Fitting an antibody to a DUF5655 domain

This site on a DUF5655 domain-containing protein from Planctomycetia poses a mixed chemical problem. Charged side chains and exposed backbone, which are costly to bury without polar partners, lie beside aromatic rings and small nonpolar residues. A binder, here an antibody Fv, has to accommodate both kinds of surface.

Target: MIIHRISGQKRKTLIEFYEPFDAQTDTAKIALPAMQEFLRRLMEIEGPELYAFTSHYRLNFVASDSHTVPVIARVIPGCTPLADGSPSPLIHVIYPPNEDVGRDDRSWPLKTAESVDDAIALLFAAFRESAFSPYNPD

Starting antibody: VH: QVQLQQSGAELVKPGASVKLSCKASGYDDDDDIFYWVKQRPGQGLEWIGEIFPISGSINFNEKFKSKATLTVDKSSSTAYMQLSSLTSEDSAVYYCTRDDNLFYWGQGTLVTVSA VL: DIQMTQSPASLSVSVGETVTITCRASENMPYSLAWYQQKQGKSPQLLVYAGYFLGDGVPSRFSGSGSGTQYSLKINSLQSEDFGSYYCQHYSNGPWTFGGGTKLEIK

In silico complex, binder last:
Amino acid sequence: MIIHRISGQKRKTLIEFYEPFDAQTDTAKIALPAMQEFLRRLMEIEGPELYAFTSHYRLNFVASDSHTVPVIARVIPGCTPLADGSPSPLIHVIYPPNEDVGRDDRSWPLKTAESVDDAIALLFAAFRESAFSPYNPD
Amino acid sequence: QVQLQQSGAELVKPGASVKLSCKASGYDDDDDIFYWVKQRPGQGLEWIGEIFPISGSINFNEKFKSKATLTVDKSSSTAYMQLSSLTSEDSAVYYCTRDDNLFYWGQGTLVTVSA
Amino acid sequence: DIQMTQSPASLSVSVGETVTITCRASENMPYSLAWYQQKQGKSPQLLVYAGYFLGDGVPSRFSGSGSGTQYSLKINSLQSEDFGSYYCQHYSNGPWTFGGGTKLEIK
């Protein structure tokens, strides 16, 4: 899959953006490398050619070089509770199910993956089901 | 190093207008969004609106749509907010922030509306 | 709009205690929550974003947790510099909203 970081975010690649800094929490040091691996794996497989931007660590896929166009799907890093003694990364995928709710992500379907492979499957399902799907069926 | 430098305190009369500024420096992404937030004394925080520097697009909290005008000068990386028809309800500290994934905030500008 | 119910509104506690502040949203939040500290006369400072990630330079005694509609900020072994006000903020699409705040005072 070819992913273009939008030209408005010009200093870092997406993988560099998700590099945890040293003072970061234990939670982030688990969650952010999973986002990096997710991105590396996406770039190795067949898929749509899309643009992406980041906002508040959320990864947004869009059809054009702009942060003001409709979001096709959004990927959110997460983690299981540290209190369990063996925290693990989570990757959440949300998408607009129709144009009427396309700006209000509170009503978007949310799915959670416990592995990179499952996250990729969720993302491609979101690409097909999104109101702004790159797979436009005519 | 990233900084948001806001303009100085304002003492104004009811019915006047005021223009506040927020200058960004040290940012890697000069095209990132500017956000404005209001805080009245002893009260919580309210989002006013946002402006996208590349397109000039603006989203408002509907409460502030007739009160505030947002602009940006990309060449100086400076955002502006004009508040019109000032009343005592507009007396507050006004913050600018940016969505550079680290949630940087300016130091705030105190606006005092006094008859 | 999402209603953000923050509790407690105030606490009177001693240095060395552990404090938990909660924020409840009226609707599901897909990990789009930040926590801020505001000391009197200062701008808000980021503590936690996306529910659990510490901001740069934030001490490890701060931690965020939660998902969906309920999130918490925990302060372990409270220090004298931790007194002030704390706010949660929702930053999904649509209007950003803030919790009503929690004032943390010395007992």

Residues are numbered sequentially along each chain, not by an antibody convention. All structures and effects on binding are computational predictions, not measurements. Each mutant is built on and compared with the baseline, the best design so far.

Mutant 1. What follows from changing light-chain asparagine 93 to glycine? Result: The change is predicted to be harmless, and the baseline stands. Asn93 rests against target Asp105 and hydrogen-bonds to it through the backbone, whereas glycine only grazes that area. A salt bridge from light-chain Glu27 to target Arg106 also goes, so these contacts seem dispensable here.

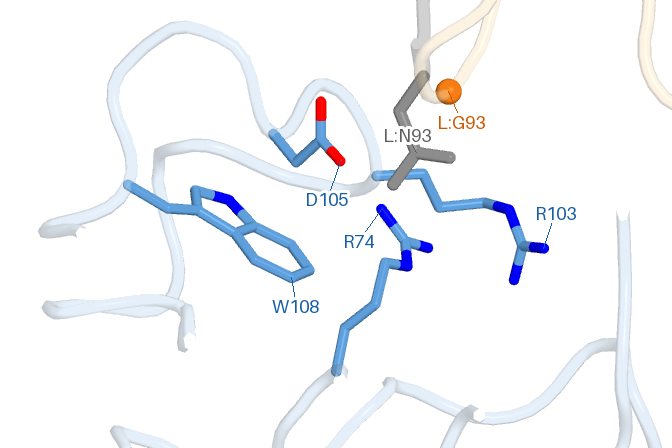
Light-chain asparagine 93 to glycine near target Arg103 and Asp105, with the old side chain gray, the new one orange and target residues blue. The close-ups each come from a single predicted structure, whose polar contacts are dashed; the description keeps to bonds found in a majority of the models.

Mutant 2. How does light-chain serine 32 to threonine fare? Result: Predicted binding is about the same, so serine stays. Its hydrogen bond to target Arg58 becomes a simple contact with the slightly bulkier threonine, apparently an even trade.

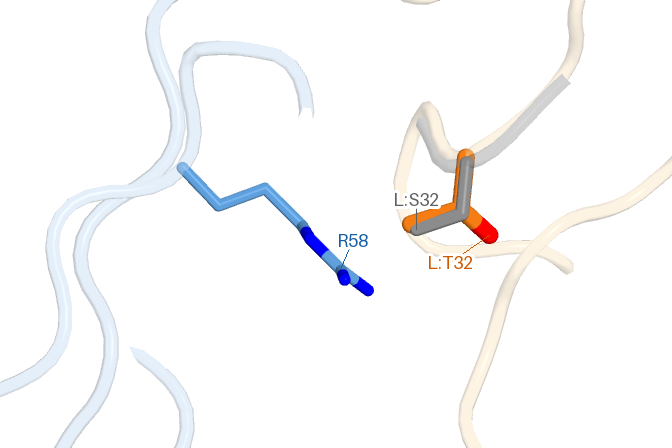
Light-chain serine 32 to threonine beside target Arg58.

Mutant 3. What does heavy-chain asparagine 101 to threonine do? Result: It is predicted to boost binding and becomes the baseline. This CDR-H3 residue keeps its contact with target Phe17 and trades a hydrogen bond to the His56 backbone for contact with Tyr57. Heavy-chain Asp99 picks up a bond to that backbone and Leu102 reaches target Phe21, while CDR-L2 loses some contacts. The benefit may come from the loop resettling.

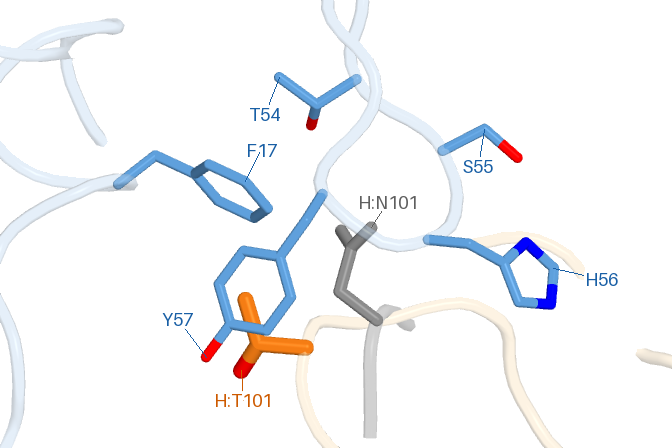
Heavy-chain asparagine 101 to threonine near target Phe17, His56 and Tyr57.

Mutant 4. What happens with heavy-chain aspartate 31 to tyrosine plus light-chain tyrosine 31 to phenylalanine? Result: Predicted binding is weaker, and neither is kept. The new tyrosine only brushes target Gly8, where aspartate sat snugly. Phenylalanine preserves the contacts with target His92 and Leu110 but lacks a hydroxyl. Either change could be responsible.

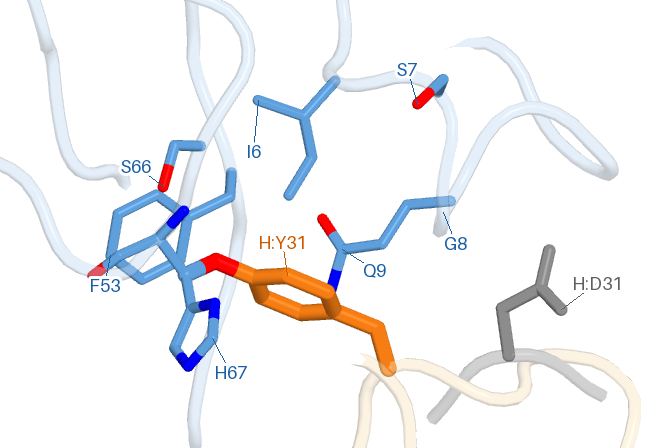
Heavy-chain aspartate 31 to tyrosine near target Gly8 and Gln9.

Mutant 5. What comes of heavy-chain serine 57 to tyrosine, heavy-chain threonine 101 to aspartate and light-chain phenylalanine 53 to isoleucine? Result: The trio is a predicted gain and is carried forward. As the antibody shifts on the target, Ile53 meets target Ala28 and Tyr57 in place of phenylalanine's Thr27, Ala31, Pro77 and Gly78. Asp101 keeps target Phe17 but leaves Tyr57, and heavy-chain position 57 still only skims target Thr68. This mutant alone cannot apportion the credit.

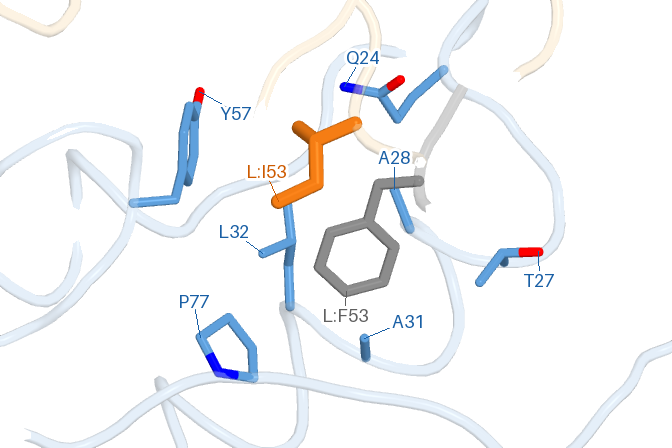
Light-chain phenylalanine 53 to isoleucine among target Thr27, Ala28, Ala31 and Tyr57.

Mutant 6. What about heavy-chain tyrosine 57 to tryptophan with heavy-chain leucine 102 to alanine? Result: The pair is predicted to be harmless but is not adopted. The old residues hardly reach target Thr68 and Arg11, respectively, and neither replacement makes a lasting contact. There is probably little here to lose.

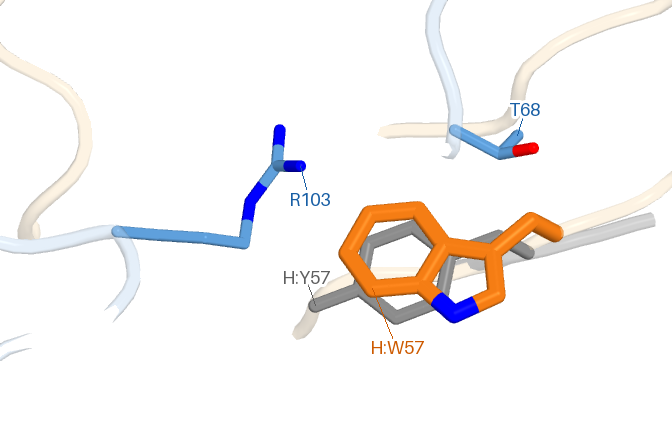
Heavy-chain tyrosine 57 to tryptophan near target Thr68 and Arg103.

Mutant 7. How do light-chain tyrosine 31 to glycine and light-chain isoleucine 53 to glutamine affect binding? Result: The predicted loss is large, and both are discarded. In the baseline, Tyr31 lies against target Ile76 and His92, and Ile53 against Ala28 and Tyr57. The mutant cannot be placed reliably, so its contacts are unknown. Removing a ring while making a nonpolar contact polar plausibly undermines both footholds.

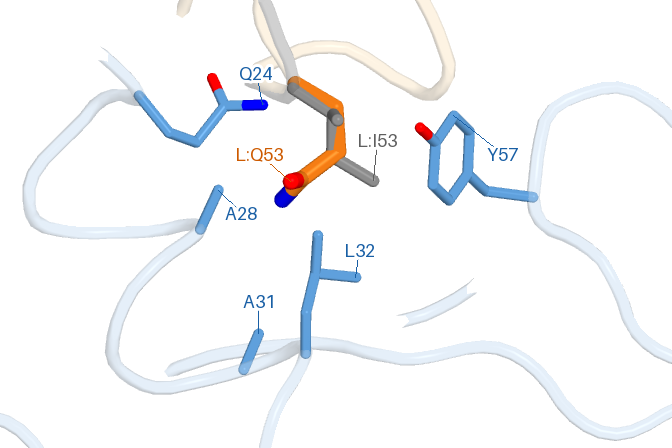
Light-chain isoleucine 53 to glutamine, laid onto the earlier design's pose, near target Ala28 and Tyr57.

Mutant 8. Does heavy-chain leucine 102 to glutamine matter? Result: The predicted effect is neutral, leaving the baseline in place. Leucine's marginal contact with target Arg11 fades, and light-chain Pro30 gains one with target Leu110. As with alanine, this position seems to ask little of its side chain.

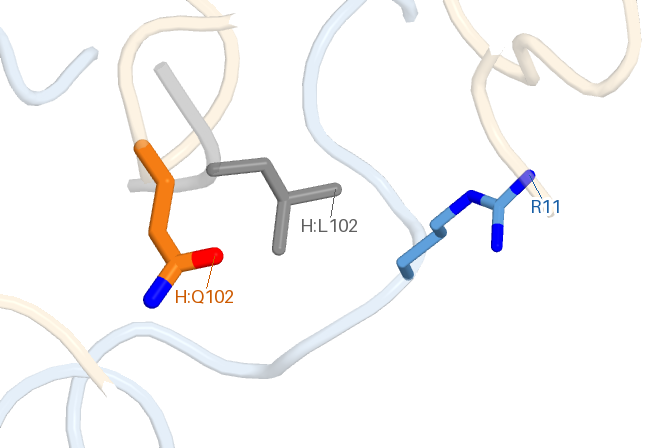
Heavy-chain leucine 102 to glutamine near target Arg11.

Mutant 9. What is the effect of heavy-chain phenylalanine 52 to proline, light-chain isoleucine 53 to leucine and light-chain tyrosine 91 to valine? Result: Together they are predicted to diminish binding and are dropped. Pro52 keeps target His67 but loses Thr68, Val91 keeps His56 but loses Arg58, and Leu53 moves from Ala28 and Tyr57 to Thr27. Replacing two broad rings may leave the surface less well covered, though no change is isolated.

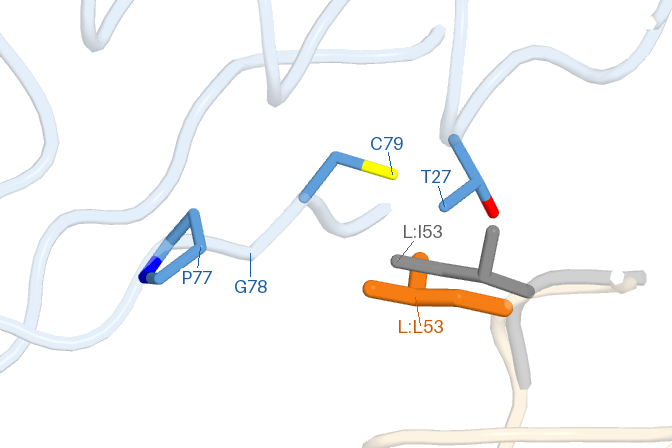
Light-chain isoleucine 53 to leucine near target Thr27 and Pro77, with the old binder laid onto the new pose.

Mutant 10. How does light-chain tyrosine 52 to isoleucine turn out? Result: It is predicted to be harmful, so tyrosine remains. This CDR-L2 residue covers target Thr27, Ala28 and Ala31 and hydrogen-bonds to the Pro77 backbone, while its own backbone bonds to Thr25. Isoleucine touches Thr27 and Gly78 and makes neither bond. A flat ring probably spans these small residues better than a short, branched chain.

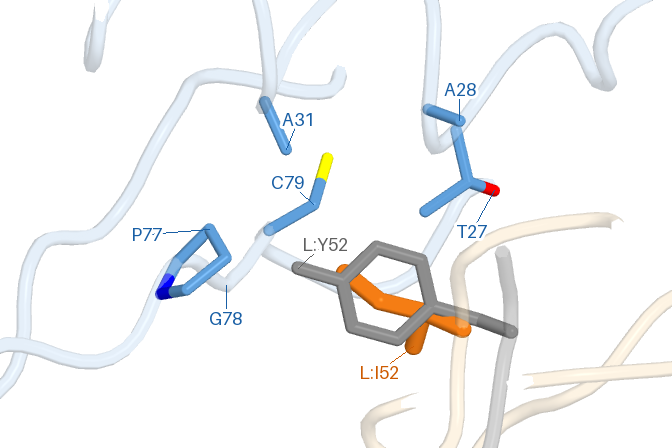
Light-chain tyrosine 52 to isoleucine among target Thr27, Ala28, Ala31 and Pro77.

Mutant 11. What follows from heavy-chain aspartate 29 to glutamine with light-chain serine 32 to lysine? Result: The pair is a predicted loss and is set aside. Gln29 stays against target Gly8 and adds a hydrogen bond to His67. Lys32 exchanges serine's bond to target Arg58 for a salt bridge with Asp105, and heavy-chain Glu50 pairs with target Arg103. These added contacts do not explain the loss, although a positive charge near Arg58 may be unfavorable.

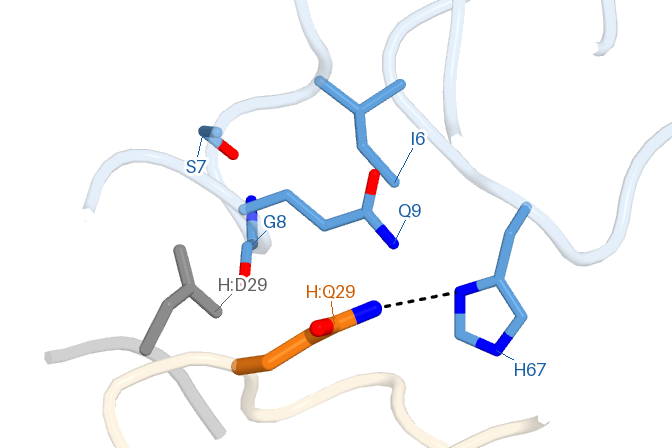
Heavy-chain aspartate 29 to glutamine near target Gly8 and His67.

Mutant 12. What about heavy-chain aspartate 28 to tryptophan, light-chain isoleucine 53 to leucine and light-chain serine 92 to alanine? Result: Predicted binding weakens, and the baseline holds. Trp28, like aspartate, scarcely meets target Arg11, though heavy-chain Asp29 gains contacts there. Ala92 cannot make serine's hydrogen bond to target Asp105, and Leu53 again leaves Ala28 and Tyr57, now for Thr27 and Pro77. Leucine is a recurring suspect but is never tested alone.

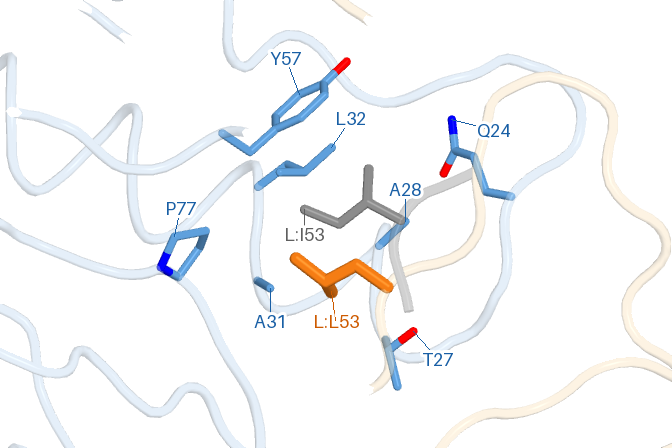
Light-chain isoleucine 53 to leucine among target Thr27, Ala28, Tyr57 and Pro77.

Mutant 13. What does light-chain tyrosine 31 to asparagine do? Result: The change is predicted to diminish binding and is not kept. Tyrosine reaches target Ile76 and His92, whereas the shorter asparagine holds no consistent contact. Light-chain Pro30 now touches Ile76, apparently without making up the difference. The site seems to favor tyrosine's reach and broad surface.

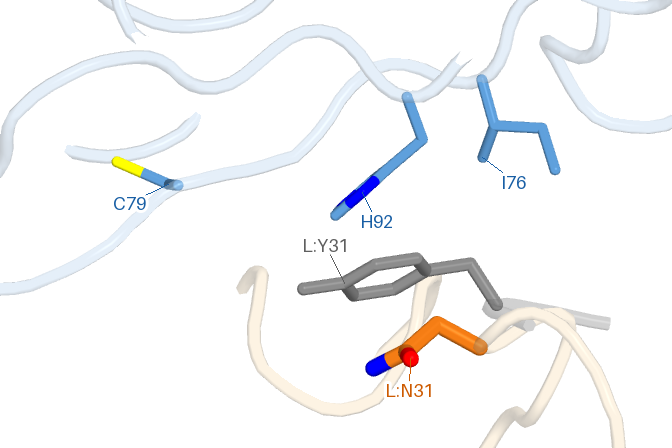
Light-chain tyrosine 31 to asparagine near target Ile76 and His92.

Mutant 14. What happens with heavy-chain aspartate 101 to threonine? Result: This reversal is predicted to be harmful, so aspartate stays. Threonine contacts target His56 and Tyr57 instead of Phe17. Heavy-chain Asp100 gains hydrogen bonds to target Ser55 and His56, but Phe103 loses its contact with His56. Aspartate may seat the loop better, and this comparison suggests it contributes to mutant 5's predicted gain.

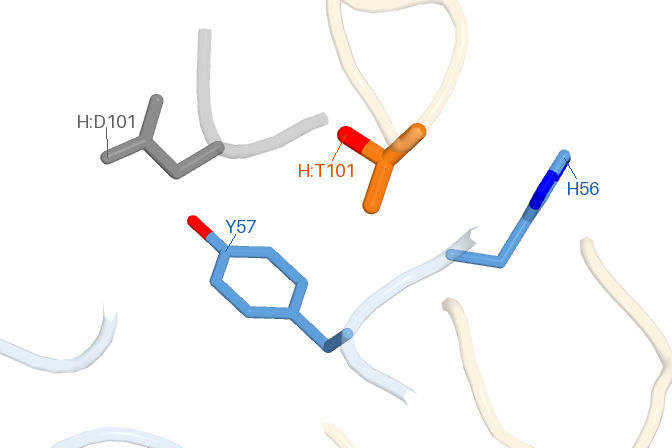
Heavy-chain aspartate 101 to threonine near target His56 and Tyr57, with the old binder laid onto the new pose.

Mutant 15. How does heavy-chain aspartate 32 to tyrosine fare? Result: Predicted binding is stronger, making this the baseline. Aspartate hardly reaches target Gly8 and His67, but tyrosine lies against His67 and hydrogen-bonds to the Gly8 backbone. Heavy-chain Phe52 also gains contact with target Arg103. The longer aromatic side chain probably fills a gap.

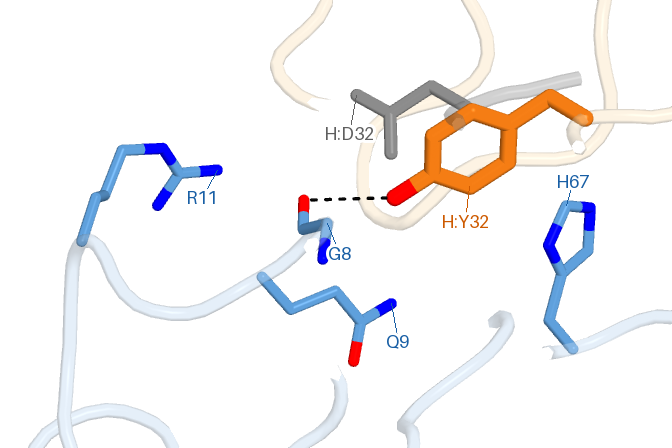
Heavy-chain aspartate 32 to tyrosine near target Gly8 and His67.

Mutant 16. What comes of heavy-chain serine 55 to aspartate with light-chain tyrosine 52 to phenylalanine? Result: The pair is predicted to be helpful, and both are kept. Asp55 forms a salt bridge with target Arg103, where serine had no stable contact. Phe52 loses the hydrogen bond to the Pro77 backbone but keeps the ring's contacts and the backbone bond to Thr25. Light-chain Asp1 and Asn93 gain bonds to target Arg106 and Arg74, respectively, while heavy-chain Tyr32 loses its bond to Gly8. Charge pairing is a plausible cause, but neither change is tested separately.

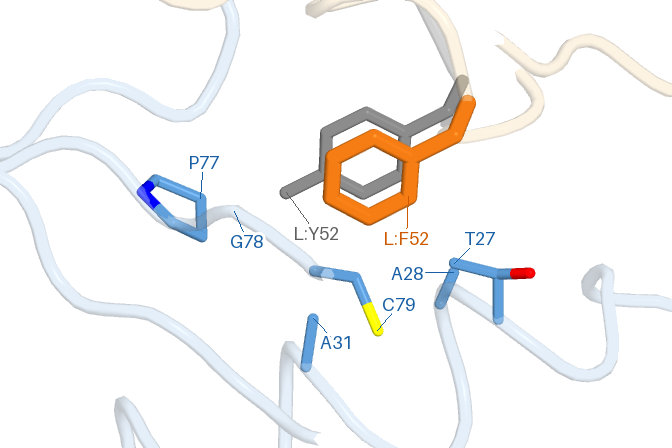
Light-chain tyrosine 52 to phenylalanine among target Thr27, Ala28, Ala31, Pro77 and Gly78.

Mutant 16 is the best design overall, with a confidently modelled interface and much stronger predicted binding than the start. It carries new heavy-chain residues Tyr32, Asp55, Tyr57 and Asp101, and new light-chain residues Phe52 and Ile53.

Final antibody: VH: QVQLQQSGAELVKPGASVKLSCKASGYDDDDYIFYWVKQRPGQGLEWIGEIFPIDGYINFNEKFKSKATLTVDKSSSTAYMQLSSLTSEDSAVYYCTRDDDLFYWGQGTLVTVSA VL: DIQMTQSPASLSVSVGETVTITCRASENMPYSLAWYQQKQGKSPQLLVYAGFILGDGVPSRFSGSGSGTQYSLKINSLQSEDFGSYYCQHYSNGPWTFGGGTKLEIK

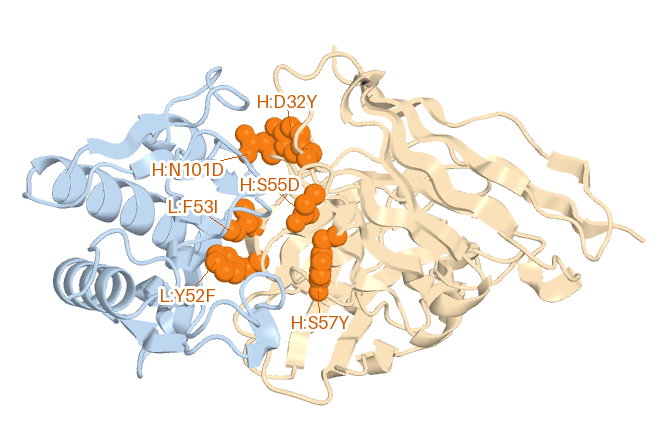
The whole final complex, with the target pale blue, the binder pale orange and side chains that differ from the start as orange spheres.

For this target, the predictions favor aromatic rings at light-chain 52, over target Thr27, Ala28 and Ala31, and tyrosines at light-chain 31 and heavy-chain 32, against target His92 and His67. They also favor aspartate at heavy-chain 101, which in the final model touches target Phe17, hydrogen-bonds to Thr54 and forms a salt bridge with Arg5.

Support is less direct for heavy-chain Asp55 opposite target Arg103, light-chain Ile53 against Leu32 and Tyr57, and light-chain Tyr91 against His56 and Arg58, since these are only changed alongside others. Small hydroxyl side chains suit light-chain 32, while light-chain 93 and heavy-chain 102 appear tolerant.

The predictions argue against removing the rings at light-chain 31 and 52, and more tentatively against leucine or glutamine at light-chain 53 and lysine at light-chain 32. Extra hydrogen bonds or salt bridges do not by themselves ensure a predicted gain.